Interviewer: The target is a hydrolase from Acidobacteriota: MASKDNNSRRTIAVDFDGVIADYDGYKGVGVLGAPRGDVRDALALLRAEGWKIVIHTTRGHEEVGEYLRSNLIPHDEINSNSDYRTQGPKPVADVYWDDRAVCYSGDARSDIDRIRAFRTWSGRE

The starting nanobody is: QVQLVESGGGSVQAGGSLRLSCAASGSDSGFDDMGWYRQAPGKQRELVAAITSSGVAGYADFVKGRFTISRDNAKNTVYLQMNSLKPEDTAVYYCKAIQYLRGSGRYYDAYWGQGTQVTVSS

Backbone model:
């Protein structure tokens, strides 16, 4: 006999290039990196914990949608969170998973140093 | 209504294998994500493995390739093949099934089985 919990979902917004797919700089429409298996597997674990997964990307929906389906990447929505009505393009999420991010620490002065020192794919080999 | 029935637990010597099964019933639309948790005495329940309806599996770090989760969507059944068992794997193993609520992406129901004991002796 099963016990039941009714829960609200937490949401993670996951960047495509540099998180889901390998990325070392934009190379045009249709040029997508290999899927990262460790991220795909982590997303399956997050879904088991009740997370809603929103893909957050500058790429087109059709291109990314096909990639996600063919590589079996767990996801619920792309570039939107239909549970909320908002006027801006940034989807509502509890966490944003991105390879190019600096979390606000509560001290902008120290954060500026981390921003200035941040190295993207363009500053790597 | 919803029932999750675990089976396949028992006692085994270290290095042995067990296969857990969890048959889920009571939903016409089936279940979205399914998984296995475990709880040892005095510890918090912890996620072992999970699998999506499309077959994507994830594992906790401590599994280290020893366990394999699979599912049969037609039978609403999830399996956990446990190999190379260690005494620290001794726990009650719980099946979990998730349904995302239709008409709302904001809420979900989580269902838990009664658990099956796994005991690994050295």
């Amino acid at each position: 006999m099963a016990s039941k919990d009714n829960n609200s979902r937490r949401t993670i917004a996951v960047d495509f290039d540099g998180v889901i797919a390998d990325y070392d700089g934009y190379k045009g429409v249709g040029v997508l990196g290999a899927p990262r298996g460790d991220v795909r597997d982590a997303l399956a674990l997050l879904r088991a914990e009740g997370w809603k997964i929103v893909i957050h990307t500058t790429r087109g929906h059709e291109e990314v949608g096909e990639y996600l389906r063919s590589n079996l990447i767990p996801h619920d929505e792309i570039n939107s969170n239909s549970d909320y009505r908002t006027q801006g393009p940034k989807p509502v999420a509890d966490v944003y998973w991105d390879d190019r991010a600096v979390c606000y620490s509560g001290d902008a002065r120290s954060d500026i140093d981390r921003i200035r020192a941040f190295r993207t794919w363009s500053g790597r080999e | 209504q919803v029932q999750l029935v675990e089976s396949g637990g028992g006692s085994v010597q270290a290095g042995g294998s067990l296969r857990l099964s969890c048959a889920a019933s009571g939903s016409d639309s089936g279940f979205d994500d399914m998984g296995w948790y475990r709880q040892a005495p005095g510890k918090q329940r912890e996620l072992v493995a999970a699998i999506t309806s499309s077959g994507v599996a994830g594992y906790a770090d401590f599994v280290k390739g020893r366990f394999t989760i699979s599912r049969d969507n037609a039978k609403n059944t999830v399996y956990l093949q446990m190999n190379s068992l260690k005494p620290e794997d001794t726990a009650v193993y719980y099946c979990k099934a998730i349904q995302y609520l239709r008409g709302s992406g904001r809420y979900y129901d989580a269902y838990w089985g009664q658990g099956t004991q796994v005991t690994v002796s050295s």

Designer: All structures and effects on binding described here are computed predictions, not laboratory measurements.

Interviewer: Numbering sequentially along each chain, is binding gained or reduced by mutating the binder's alanine 57 to asparagine?

Designer: Sharply reduced, the predictions say. Ala57, in CDR2, only grazes Asp41 and Ala44 on a target helix. With asparagine, no reliable binding pose emerges, perhaps because a larger, polar side chain fits poorly there. Alanine stays.

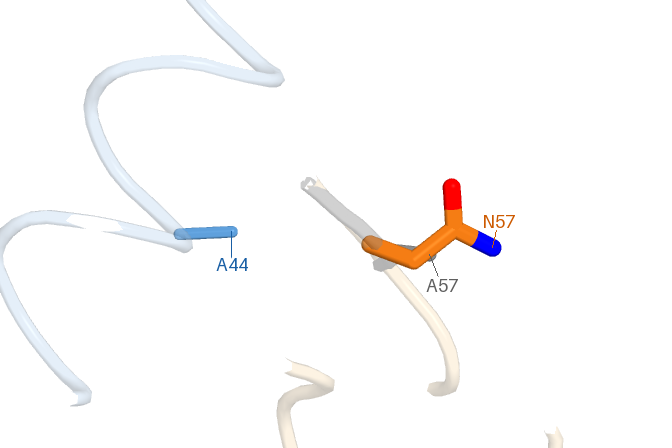
Alanine 57 to asparagine beside target Ala44, with the old side chain gray, the new one orange and the target blue. Throughout, dashed lines are the polar contacts of just the one model drawn; the discussion ignores those that don't recur across predictions.

Interviewer: Does arginine 106 to tyrosine reduce the binder's affinity?

Designer: Yes, predicted affinity decreases. Arg106, in CDR3, pairs backbones with target Arg9 and rests against target Asp83, which also hydrogen-bonds to its backbone. The tyrosine design cannot be placed with confidence. A flexible, positive side chain may suit that acidic neighbor better, and arginine is kept.

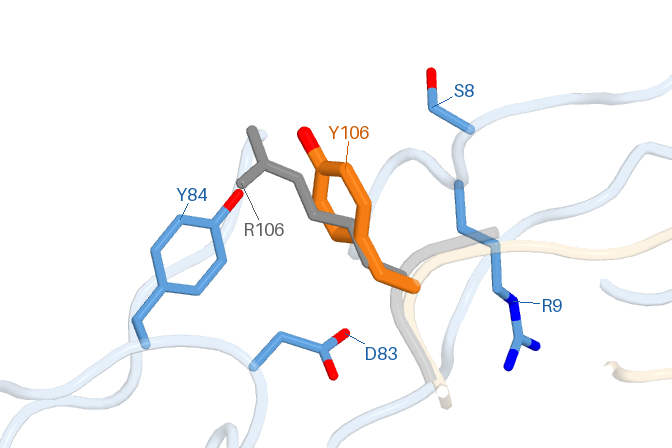
Arginine 106 to tyrosine, with target Ser8, Arg9, Asp83 and Tyr84.

Interviewer: Would you expect tyrosine 100 to tryptophan to help the binder engage the target?

Designer: Yes, it should help greatly. Tyr100, in CDR3, lies against target Arg9 and Arg47 and hydrogen-bonds to the Arg47 backbone. Tryptophan gives up that bond but keeps both arginines and reaches target Gly50 and Trp51. Nearby, binder Tyr107 picks up target Asn7, while Arg106 loses its bond to target Asp83. The broader ring probably covers this patch more fully. This becomes the working design.

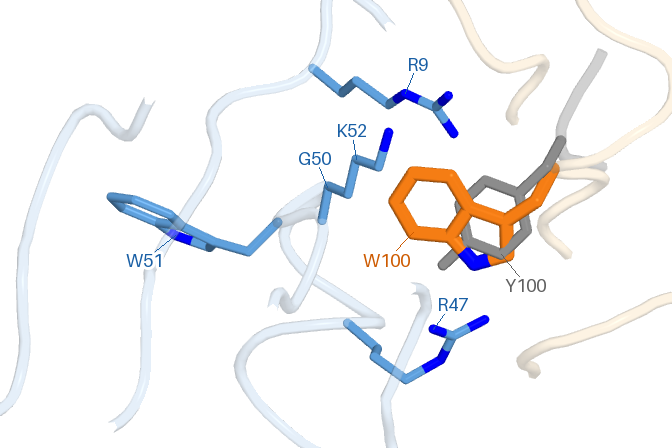
Tyrosine 100 to tryptophan among target Arg9, Arg47, Gly50 and Trp51.

Interviewer: Should I prioritize glutamine 99 to leucine with tyrosine 107 to phenylalanine when choosing binders to make?

Designer: Yes, predicted binding rises, and both CDR3 mutations carry forward. Neither residue at 99 holds a steady target contact. Phe107 lies against target Asn7 and Ser8 as tyrosine does, suggesting the hydroxyl is dispensable, and binder Trp100 loses touch with target Trp51. These contacts don't explain the gain, and neither mutation can be credited alone.

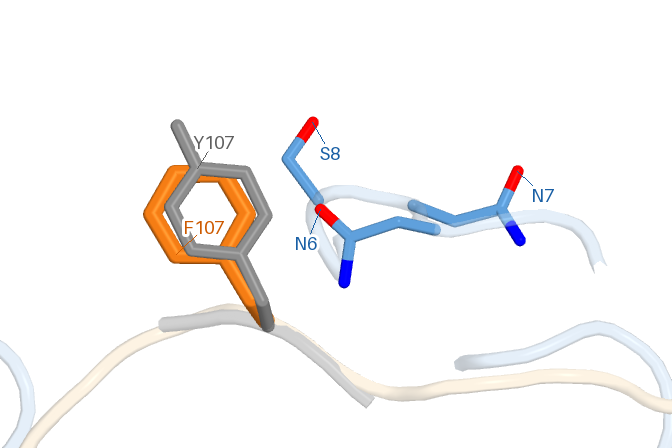
Tyrosine 107 to phenylalanine beside target Asn6, Asn7 and Ser8.

Interviewer: Is valine 56 to methionine tolerated without loss of affinity?

Designer: No, much of the predicted affinity is lost. Val56, in CDR2, nestles against target Arg40 and Leu72, whereas methionine leaves the pose uncertain. Both are hydrophobic, so the site may need valine's short, branched shape. Valine remains.

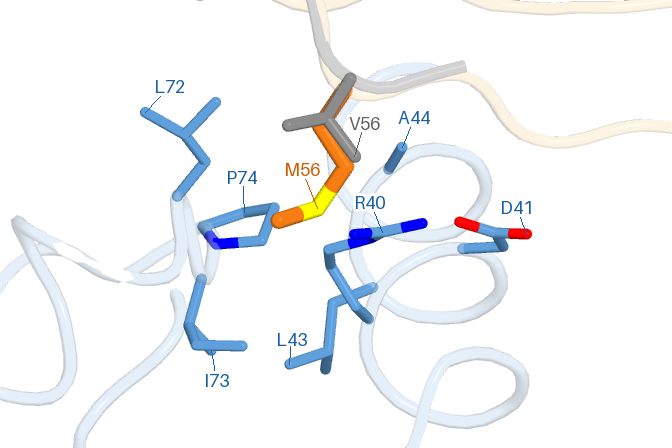
Valine 56 to methionine, overlaid on the earlier pose near target Arg40, Leu72 and Pro74.

Interviewer: Is binding gained or reduced with valine 56 to aspartate?

Designer: Greatly reduced in the predictions, with no dependable pose. Target Arg40 might seem a partner for aspartate, but pressing a charge against target Leu72 probably costs too much lost hydration. Together with methionine, this suggests both shape and nonpolar character matter. The working design keeps valine.

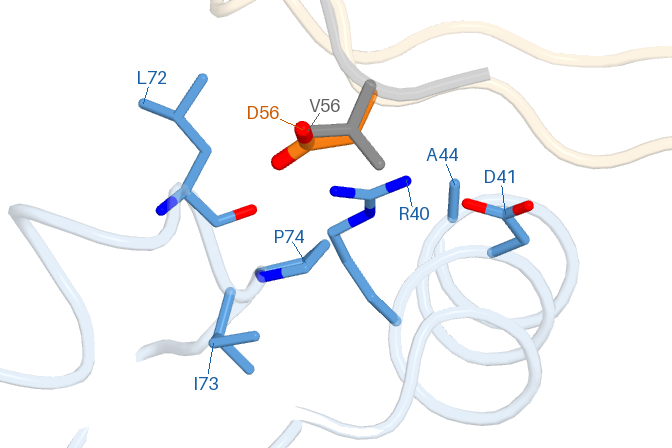
Valine 56 to aspartate, overlaid on the earlier pose near target Arg40, Asp41 and Leu72.

Interviewer: Does serine 54 to glutamine with tyrosine 59 to isoleucine reduce affinity?

Designer: No, computed affinity increases, so both CDR2 mutations join the working design. Before and after, position 54 only brushes target Leu72, and position 59 target Leu45. The contacts reveal neither the reason nor which mutation matters.

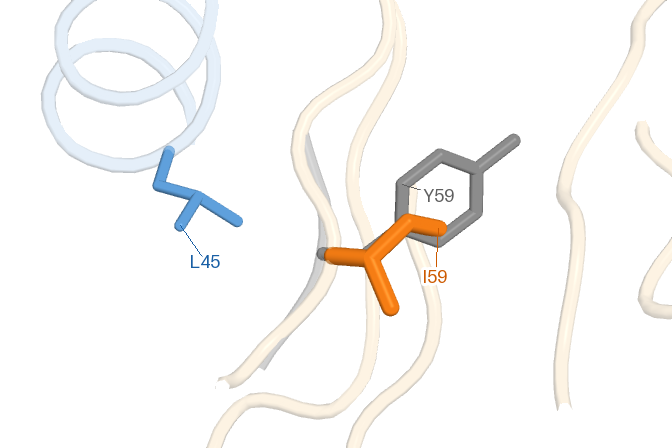
Tyrosine 59 to isoleucine beside target Leu45.

Interviewer: Would you expect alanine 50 to leucine with arginine 106 to isoleucine to help engagement?

Designer: No, I'd expect them to hinder it badly. Ala50, in CDR2, sits against target Leu45, and Arg106 meets target Arg9 and Asp83. With both changed, no convincing complex is predicted. Leucine may crowd the helix, or isoleucine may suit Asp83 poorly, but their effects can't be separated. Neither is kept.

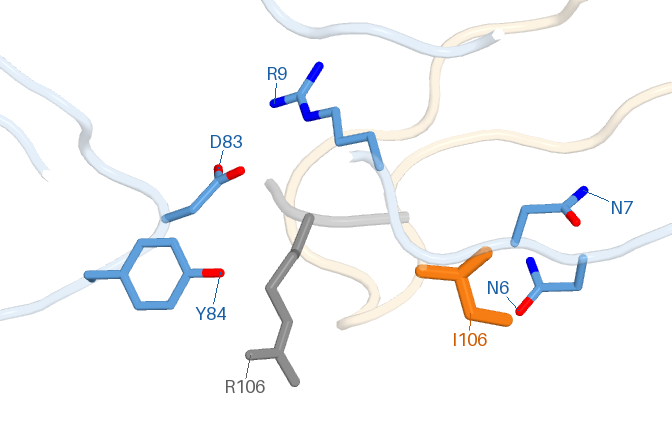
Arginine 106 to isoleucine, overlaid on the earlier pose near target Arg9, Asp83 and Tyr84.

Interviewer: Should I prioritize serine 53 to lysine with arginine 102 to glycine?

Designer: There's no particular reason to; predicted binding is about the same. Position 53 in CDR2 and position 102 in CDR3 make no lasting target contact in either form. Binder Phe107 gains a contact with target Asn7, without evident benefit. The working design stands.

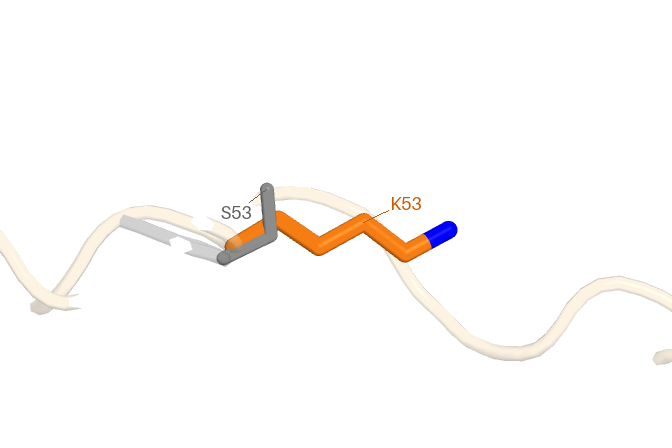
Serine 53 to lysine, with no target residue close enough to draw.

Interviewer: Is returning tryptophan 100 to tyrosine tolerated without loss of affinity?

Designer: No, modelled affinity falls. Tyrosine recovers its hydrogen bond to the target's Arg47 backbone, and binder Arg106 its bond to target Asp83. But position 100 no longer reaches target Gly50, and binder framework Leu47 loses target Ala48. The larger ring's coverage again seems worth more than those bonds, so tryptophan stays.

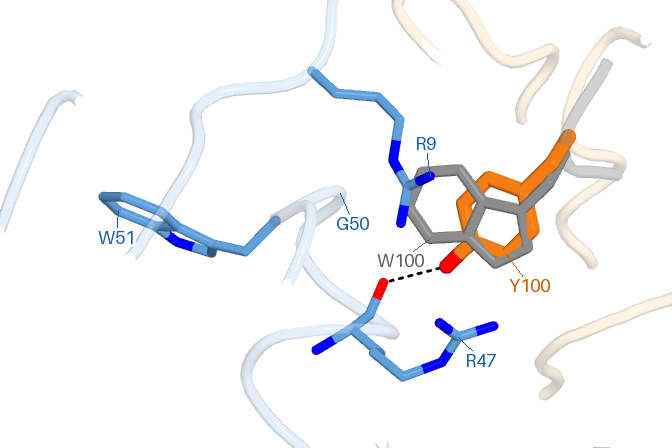
Tryptophan 100 to tyrosine among target Arg9, Arg47, Gly50 and Trp51.

Interviewer: Is binding gained or reduced with serine 53 to lysine plus leucine 101 to threonine?

Designer: Neither; it's predicted to be roughly unchanged. Position 53 still has no stable partner, and in CDR3, threonine loses leucine's glancing contact with target Asn6. Binder Arg106 gains a hydrogen bond to target Tyr84, and Phe107 touches target Asn7, so added contacts need not mean improvement. Neither mutation is adopted.

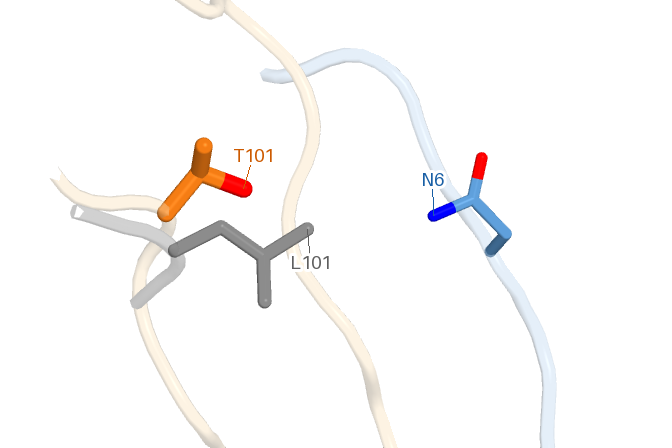
Leucine 101 to threonine near target Asn6.

Interviewer: Does arginine 102 to glycine alone reduce affinity?

Designer: No, predicted affinity seems steady. Neither residue consistently touches the target, which probably explains why losing a long, charged side chain matters so little. The working design retains arginine.

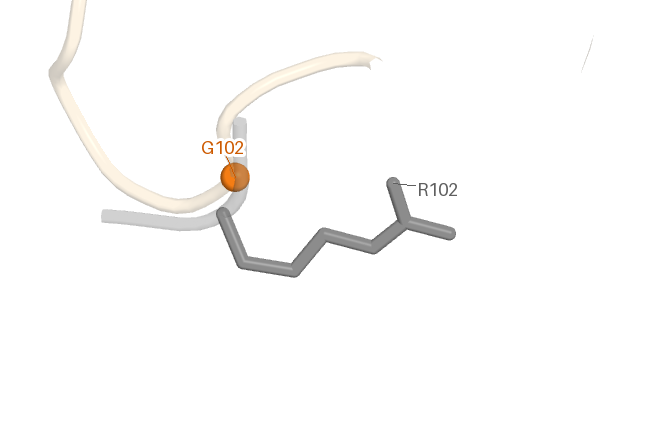
Arginine 102 to glycine, with no target residue within drawing range.

Interviewer: Would you expect tyrosine 108 to arginine with aspartate 109 to asparagine to help engagement?

Designer: No, they should hinder it severely, by prediction. In CDR3, Tyr108 pairs backbones with target Asn7 and lies across Asn7, Ser8, Arg9 and Gly50; arginine keeps only Gly50. Asp109 forms a salt bridge with target Lys4 and a hydrogen bond with target Asn6; asparagine still touches Lys4 but loses both bonds. Making the binder more positive beside the target's Lys4 and Arg9 plausibly loosens this stretch, though neither mutation is isolated. Both are dropped.

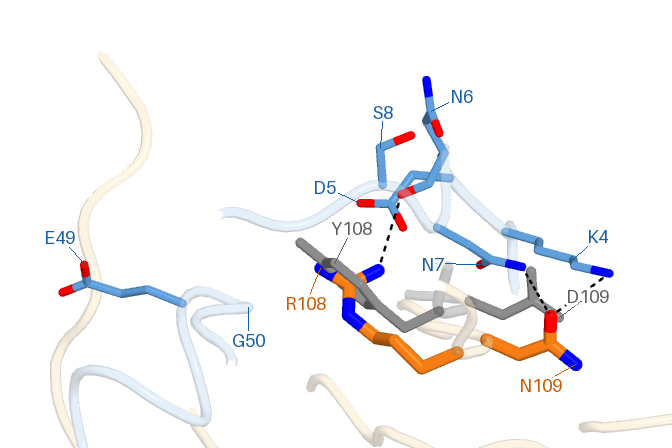
Tyrosine 108 to arginine and aspartate 109 to asparagine, with target Lys4 through Ser8, Glu49 and Gly50.

Interviewer: Should I prioritize serine 53 to lysine by itself?

Designer: Not especially; computed binding hardly changes. Like serine, lysine finds no steady partner on the target, so its charge presumably has little to act on. Serine stays.

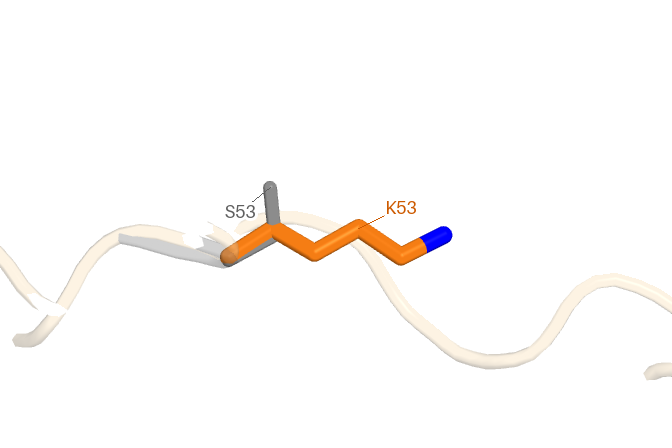
Serine 53 to lysine, with no target residue near enough to show.

Interviewer: Is aspartate 33 to glutamate with arginine 106 to asparagine tolerated without loss of affinity?

Designer: No, predicted affinity drops steeply. Asp33, in CDR1, forms a salt bridge with target Arg47, while Arg106 contacts target Arg9 and Asp83. The mutated design has no trustworthy pose. Glutamate's extra length may misplace the charge, and asparagine may fall short of Asp83, but either could be responsible. Neither carries forward.

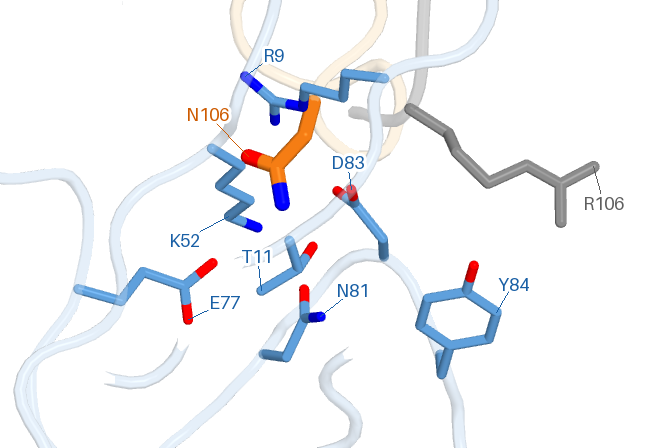
Arginine 106 to asparagine, overlaid on the earlier pose near target Arg9, Asp83 and Tyr84.

Interviewer: Which design comes out best overall?

Designer: The one combining tyrosine 100 to tryptophan, glutamine 99 to leucine, tyrosine 107 to phenylalanine, serine 54 to glutamine and tyrosine 59 to isoleucine. It has a confidently modelled interface and is predicted to bind far better than the start.

Its sequence is: QVQLVESGGGSVQAGGSLRLSCAASGSDSGFDDMGWYRQAPGKQRELVAAITSQGVAGIADFVKGRFTISRDNAKNTVYLQMNSLKPEDTAVYYCKAILWLRGSGRFYDAYWGQGTQVTVSS

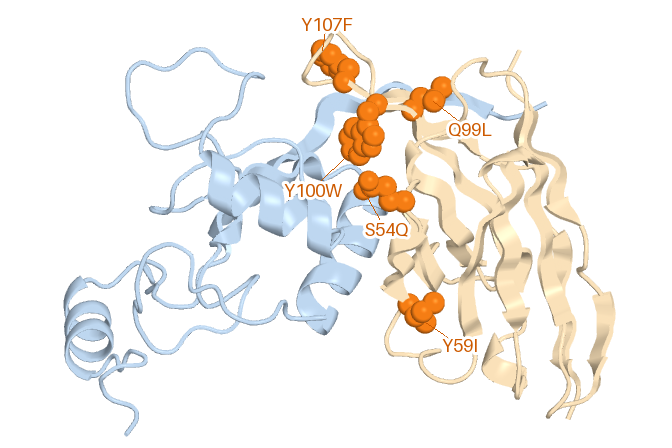
The whole final complex, with the target pale blue, the binder pale orange and side chains that differ from the start as orange spheres.

Interviewer: What does this target want from a binder?

Designer: The predictions favor a binder that runs along the target strand from Ser3 to Arg9, pairing backbones through binder Arg106, Tyr108, Ala110 and framework Trp112. They favor arginine at 106 beside target Asp83, and an aromatic 108 together with an acidic 109 facing target Lys4. The clearest single gain is a broad tryptophan ring at 100, spanning target Arg9, Arg47 and Gly50.

Around the target helix, the favored binder keeps Asp33 opposite target Arg47, small alanines at 50 and 57, and compact, nonpolar Val56 against target Arg40, Leu72 and Pro74. The evidence for 33, 50, 108 and 109 comes only from paired mutations, as do the gains from Leu99 with Phe107 and Gln54 with Ile59.

Binder positions 53, 101 and 102 appear indifferent to the changes tried. The predictions argue against a longer or acidic side chain at 56, asparagine at 57, replacing Arg106, and making the 108–109 pair more positive.